Biochemist: The binder covers a surface of strands and adjoining loops on exodeoxyribonuclease III from Xenopus tropicalis.

The target sequence is: MATCNIISWNIRGLNSKFKRSLLFSYLKKYTPSMVLLQETHLVGQKVLSLKKPWVGWAYHATFTSHSRGVTILIRKNTPFELINLITDHYGRFIILACLIANRPTTIVNLYAPPPTYHLST

The starting 65-residue minibinder is: MKSVKVFESDDLFVIFAFYDDDDDDDDSFSAFLIVFDPDKKPSSVSVEYDEDTGIVLVRVEFEDD

This is the structural model for those sequences.
């Protein structure tokens, strides 16, 4: 029997070293195969702070250092093969088509920000 | 508000979660969706949600041959 642990967490910001330490301490406890993060607030090279030695693949959709950002981390010993990847230019979602243990799998990680105020009557 | 559902049909096996943080009343939410081929679906799925942290843990098991 094979088991795949998946964690989803709206972390609400990872620019703090303390917050990143809490994240990885929690992940070490559960050793997830896959981690879905929302509201990372990471941009540019800062996303590399999530590339720990156990991470085999990491996918990010970023926006600003104060808003949005979603990430998928996949543990390196996971039998994973990428088929297709769609990342949102506005940091709201990732769509990952893949094989997990030879099983066709689609993963969507989504953060829906507050609606833009619409000025129609 | 939080909702975690598992949906299965002849065409799809879907783990779907929708949740928000009620902290700010800002109408934002997070969600995830995991879709499997129904011919190779998990033998079991369990989901735990921690309202204090907002963490969702999903355990997926596949039956070995």
């Amino acid at each position: 029997m094979a088991t795949c642990n998946i964690i989803s967490w709206n972390i609400r910001g990872l620019n703090s070293k303390f917050k990143r330490s809490l994240l990885f301490s929690y992940l070490k406890k559960y050793t997830p195969s896959m981690v879905l993060l929302q509201e990372t607030h990471l941009v540019g090279q800062k996303v590399l702070s999530l590339k720990k030695p156990w991470v085999g693949w990491a996918y990010h959709a970023t926006f600003t250092s104060h808003s949005r950002g979603v990430t998928i981390l996949i543990r390196k010993n996971t039998p994973f093969e990428l088929i297709n990847l769609i990342t949102d230019h506005y940091g709201r979602f990732i769509i990952l088509a893949c094989l997990i243990a030879n099983r066709p799998t689609t993963i969507v990680n989504l953060y829906a920000p507050p609606p833009t105020y619409h000025l129609s009557t | 508000m939080k909702s975690v559902k598992v949906f299965e049909s002849d065409d799809l096996f879907v783990i779907f979660a929708f949740y928000d943080d009620d902290d700010d009343d800002d109408d934002s939410f997070s969600a995830f969706l995991i879709v499997f081929d129904p011919d190779k679906k998990p033998s079991s799925v369990s989901v735990e949600y921690d309202e204090d942290t907002g963490i969702v843990l999903v355990r997926v098991e596949f039956e070995d041959d």

How do they meet?

Structural biologist: Binder strands 3 and 5 pair through backbone hydrogen bonds with the target strands around V108 and I6, respectively. All structures and effects here are computed rather than measured, with each effect resting on a model's assessment of the interface.

Biochemist: With the starting design as the baseline, what does F32Y do?

Structural biologist: In strand 3, F32 rests against target S8 and L36. With tyrosine, predicted affinity is lower. Those contacts persist, but binder Y19 loses its hydrogen bond to target Q38. The added hydroxyl may be awkward to accommodate.

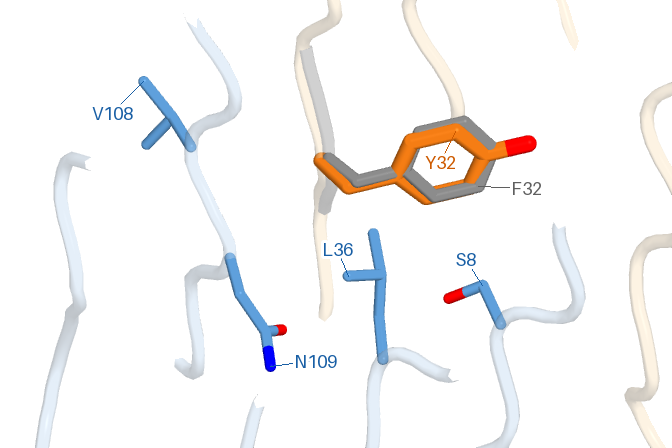
F32Y near target S8 and L36, with the old side chain gray, the new one orange and target residues blue. Only one of the repeated predictions is pictured each time, with dashes for its possible hydrogen bonds; a bond that most other predictions lack is treated as absent in the text.

Biochemist: And F32V, at the same site?

Structural biologist: Replacing that ring is predicted to be tolerated. Valine keeps target L36, though not S8, so a smaller hydrophobic group seems sufficient.

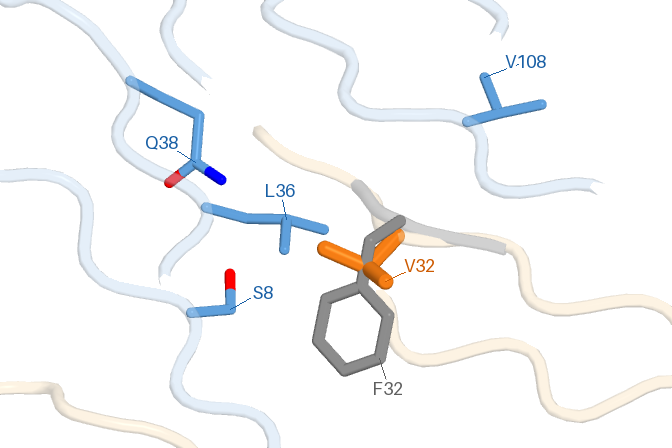
F32V beside target S8, L36 and Q38.

Biochemist: What about A31E+V35Q+F36I?

Structural biologist: A31 and V35 bond to the backbone of target L110 and T106, and F36 contacts target T105. Predicted affinity is about the same. E31 reaches target Q38 and I36 only grazes T105, but the backbone bonds survive, which may explain the tolerance.

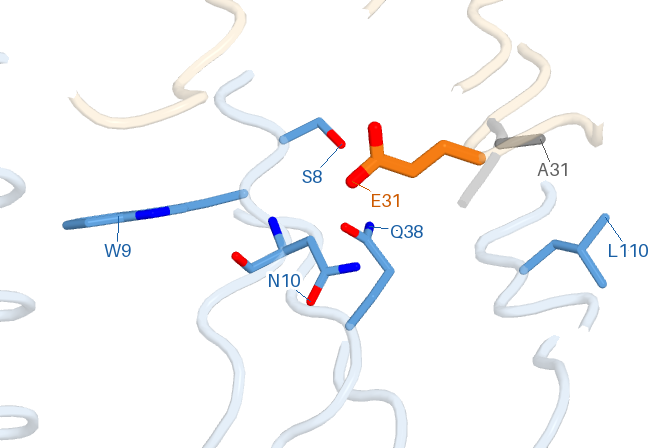
A31E with target N10, Q38 and L110.

Biochemist: How does S28R fare?

Structural biologist: This loop serine lies against target Y111, P113 and P114. The predicted effect is neutral. Arginine keeps those contacts and forms a salt bridge with target E39, perhaps offset by repulsion from nearby target R12.

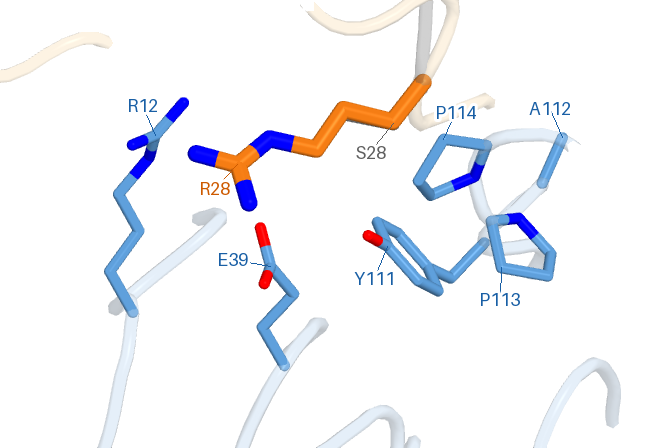
S28R among target R12, E39 and Y111.

Biochemist: And D27P+F29V+A31V?

Structural biologist: D27 brushes target P114 and P115, F29 lies against target L110 and A112, and A31 touches L110. The combination is predicted to diminish binding. V29 keeps only its backbone bond, and binder Y19 loses its bond to target Q38. Proline or the branched valines might strain the strand's start, but no change is isolated.

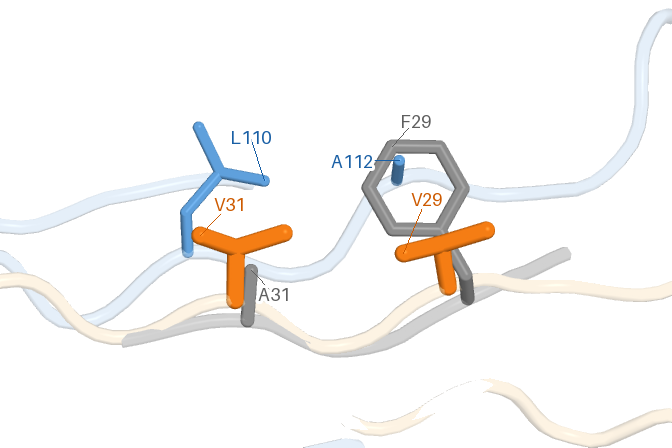
A31V and F29V beside target L110 and A112.

Biochemist: What happens with R59K+E61D+F62L?

Structural biologist: R59 skims target C4, N5 and Y30, E61 touches target M1, and F62 meets target A2 and R103. Predicted affinity holds steady. Binder D61 and D64 lose touch with M1, while leucine preserves the contacts of F62, suggesting that a ring is optional there.

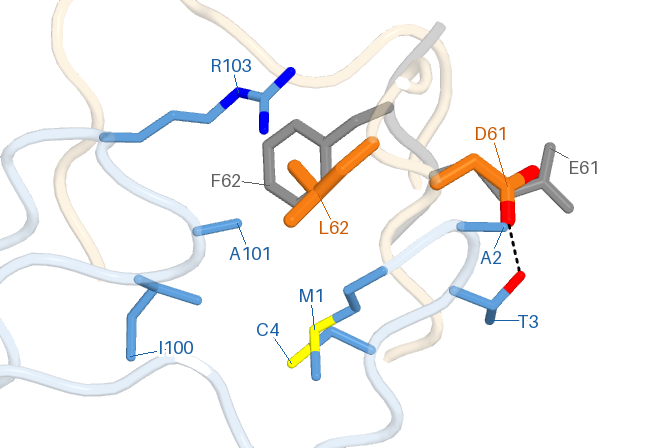
F62L and E61D near target M1, A2 and R103.

Biochemist: And E61W?

Structural biologist: Replacing the strand 5 glutamate beside target M1 is predicted to be tolerated. Tryptophan touches M1 and target T3, while binder D64 stops nestling against M1. This edge appears undemanding.

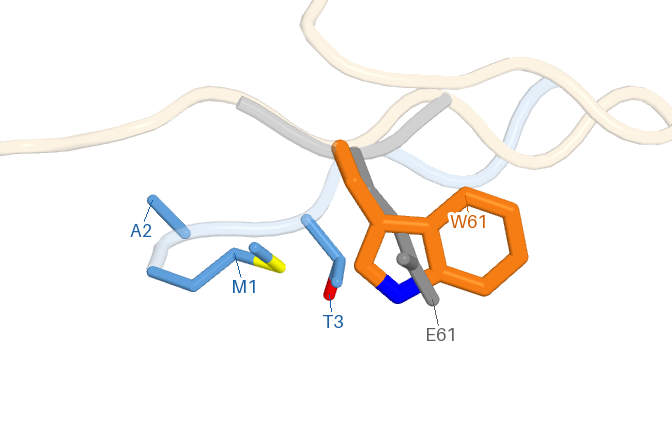
E61W with target M1, A2 and T3.

Biochemist: What does S28F do?

Structural biologist: It replaces the serine against target Y111, P113 and P114, and predicted affinity is similar. The ring keeps Y111 and P113 while binder D27 takes over P114, so contacts seem merely redistributed.

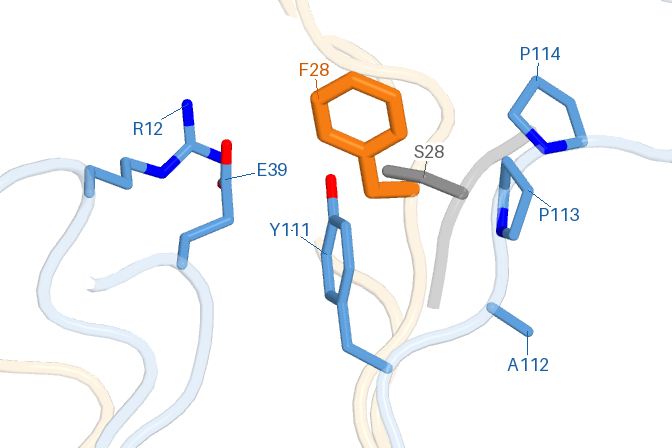
S28F beside target Y111, P113 and P114.

Biochemist: How about G54N+L57K+R59I?

Structural biologist: In strand 5, G54 lightly touches target S8 and W9, L57 contacts target I7 and Y30, and R59 skims target C4, N5 and Y30. The predicted effect is neutral. N54 and I59 remain marginal. K57 loses I7 but keeps Y30, possibly through its hydrocarbon stem.

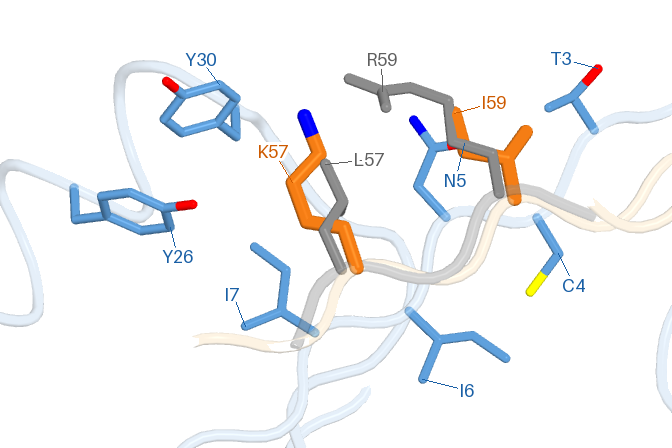
L57K and R59I near target N5, I7 and Y30.

Biochemist: And F18L+S28D+F29A?

Structural biologist: F18 has no consistent target contact, S28 adjoins target Y111, P113 and P114, and F29 covers target L110 and A112. Predicted affinity is essentially unchanged. D28 gains a salt bridge with target R12 and a hydrogen bond to Y111, but approaches negatively charged target E39. A29 retains only its backbone bond. Gains and losses may cancel.

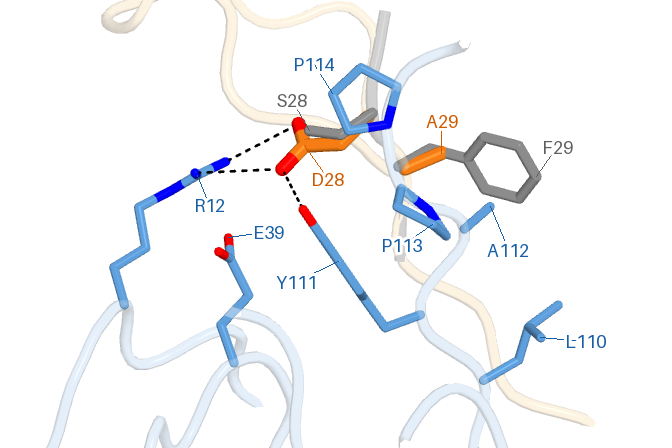
S28D and F29A with target R12, E39, L110 and Y111.

Biochemist: What about A31F+F32Y+F62Y?

Structural biologist: A31 touches target L110, F32 meets S8 and L36, and F62 meets A2 and R103. This design is predicted to be damaging. Those contacts remain, but the bond from binder Y19 to target Q38 disappears again. F32Y lowers predicted affinity alone, so it could account for this.

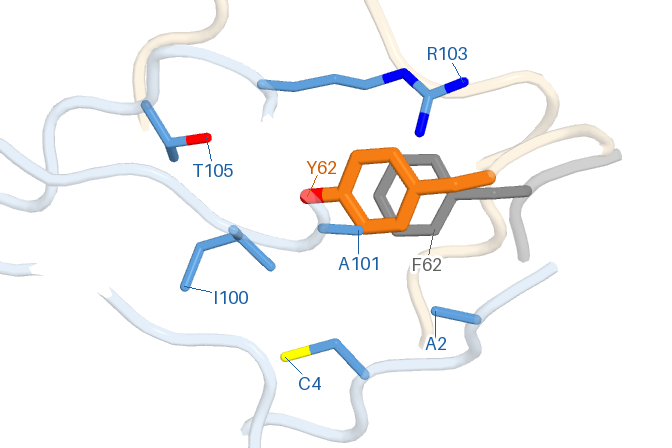
F62Y near target A2, C4 and R103.

Biochemist: And Y19F+L33A+D64E?

Structural biologist: Y19, in strand 2, hydrogen-bonds to target S8 and Q38. L33 pairs with and leans against target V108, and D64 contacts target M1. Predicted affinity rises, and this becomes the baseline. A33 and E64 keep their contacts, F19 has no stable ones, and binder D37 lets go of target P104. The contacts don't explain the gain, and no single change can be credited. The Y19 hydrogen bonds look dispensable, weakening them as an explanation for earlier losses.

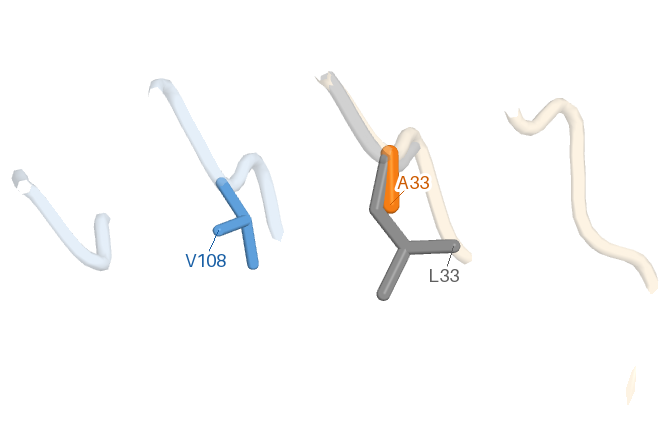
L33A beside target V108.

Biochemist: On that baseline, what does D26N+S28R+L57M do?

Structural biologist: D26 touches target P114, S28 meets Y111, P113 and P114, and L57 meets I7 and Y30. Predicted affinity stays level. All these contacts persist, with R28 again near target R12. Methionine seems an adequate hydrophobic substitute for leucine.

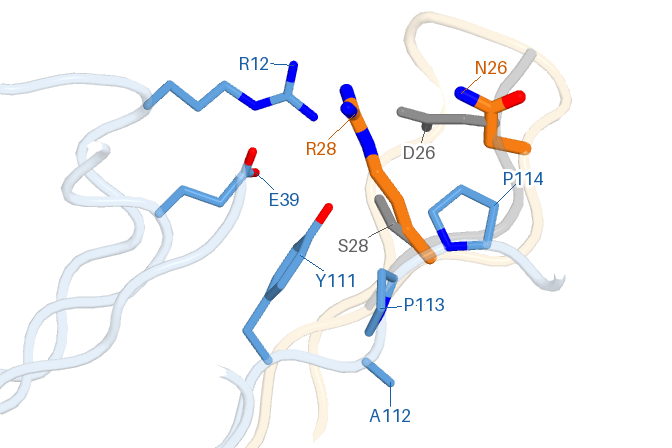
S28R and D26N near target R12, Y111 and P114.

Biochemist: And I55M?

Structural biologist: In strand 5, I55 sits against target W9 and Y26. The change is predicted to be tolerated. Methionine keeps W9 and trades Y26 for target I7 and Y30, apparently finding comparable packing on the same hydrophobic patch.

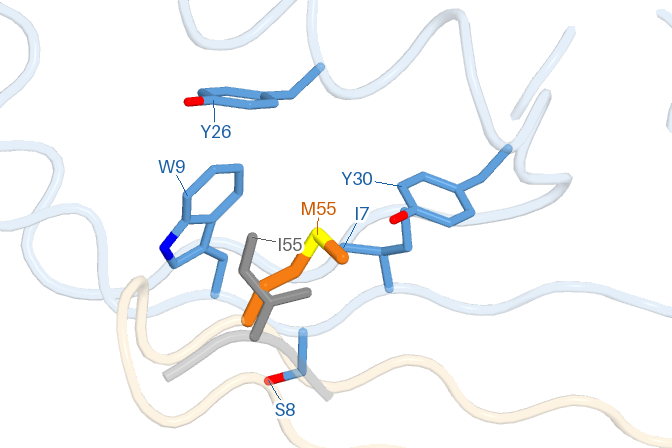
I55M among target I7, W9, Y26 and Y30.

Biochemist: What happens with F32S+A33D+I34D?

Structural biologist: These strand 3 residues contact target S8 and L36, V108, and I6, respectively. Predicted affinity falls sharply, and the binder can no longer be placed reliably, so new contacts are unknown. Putting a polar residue and two charges against largely hydrophobic partners is a likely cause, though individual contributions are unresolved.

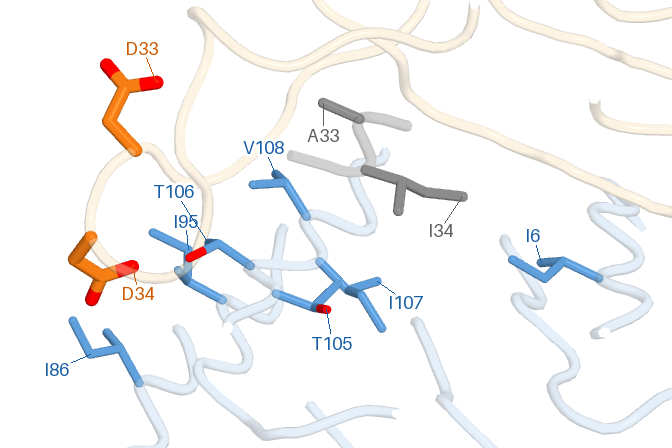
I34D and A33D, overlaid on the baseline's pose, near target I6, I107 and V108.

Biochemist: And A33G?

Structural biologist: A33 bonds to the backbone of target V108 and rests its methyl against that residue. With glycine, the predicted effect is negative. The bond stays, but the packing goes, and binder F29 loses target L110. Glycine's flexibility may also loosen the strand.

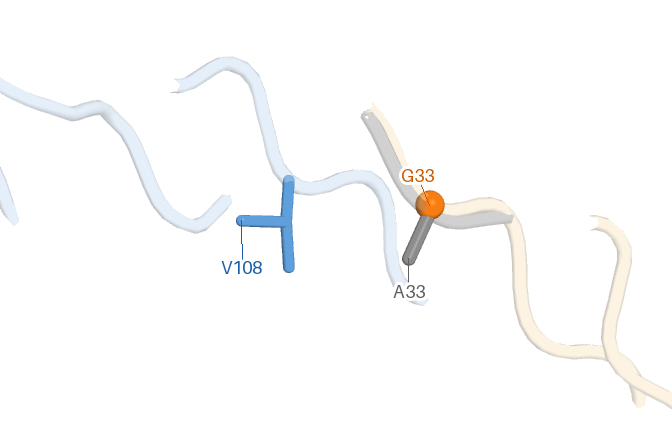
A33G beside target V108.

Biochemist: How does F36E fare?

Structural biologist: F36 lies against target T105 at the far end of strand 3. Glutamate is predicted to diminish binding. It keeps that contact and adds a hydrogen bond, while binder F29 loses target L110. The bond may not repay the cost of shielding a charge from water, since nonpolar isoleucine is tolerated here in an earlier combination.

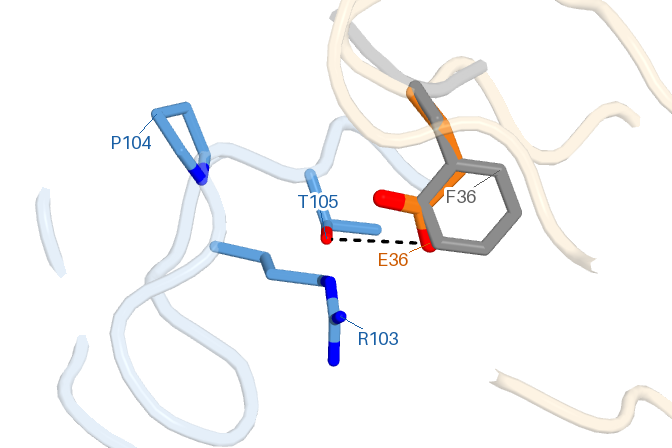
F36E with target R103, P104 and T105.

Biochemist: And V60L?

Structural biologist: In strand 5, V60 bonds to the backbone of target C4. Leucine is predicted to boost binding and joins the baseline. The backbone bond persists, and binder D21 gains packing against target R12 elsewhere. The longer side chain may fill space better, but no new local contact confirms that.

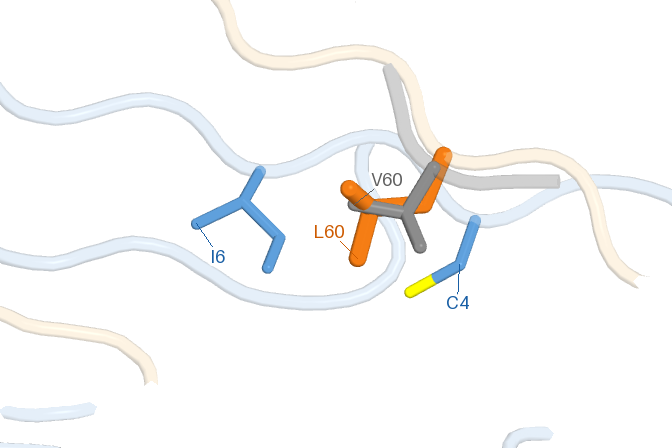
V60L near target C4 and I6.

Biochemist: Which design comes out best overall?

Structural biologist: Y19F+L33A+D64E+V60L, which has a confidently modelled interface and higher predicted affinity than the start.

Its sequence is: MKSVKVFESDDLFVIFAFFDDDDDDDDSFSAFAIVFDPDKKPSSVSVEYDEDTGIVLVRLEFEED

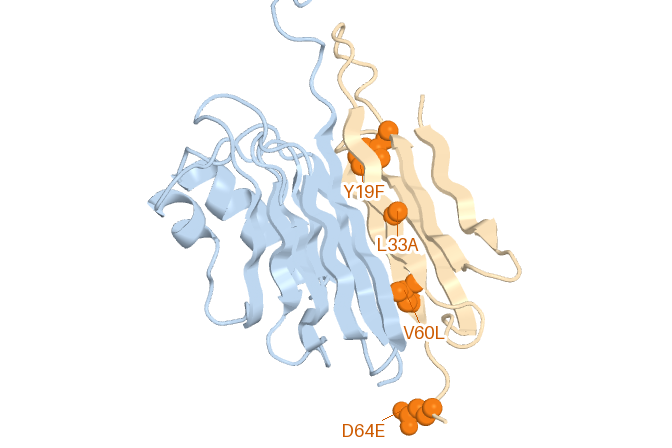
The final complex, with the target pale blue, the binder pale orange and the side chains from Y19F+L33A+D64E+V60L as orange spheres.

Biochemist: So what does this target want from a binder?

Structural biologist: The predictions favor two paired strands, with binder positions 29, 31, 33 and 35 bonding to the backbone of target A112, L110, V108 and T106, and positions 56, 58, 60 and 62 to target S8, I6, C4 and A2.

They favor nonpolar side chains along these strands: phenylalanine or valine at 32, alanine at 33, isoleucine at 34, phenylalanine at 36, isoleucine or methionine at 55, and leucine at 60. Phenylalanine at 19 belongs to a favorable combination. Acidic binder residues 21 and 24 form salt bridges with target R12, though their value is untested, while positions 28 and 61 accept varied chemistry.

The predictions argue against tyrosine at 32, glycine at 33, glutamate at 36, the D27P+F29V+A31V combination and, most strongly, a polar, charged stretch across 32 to 34.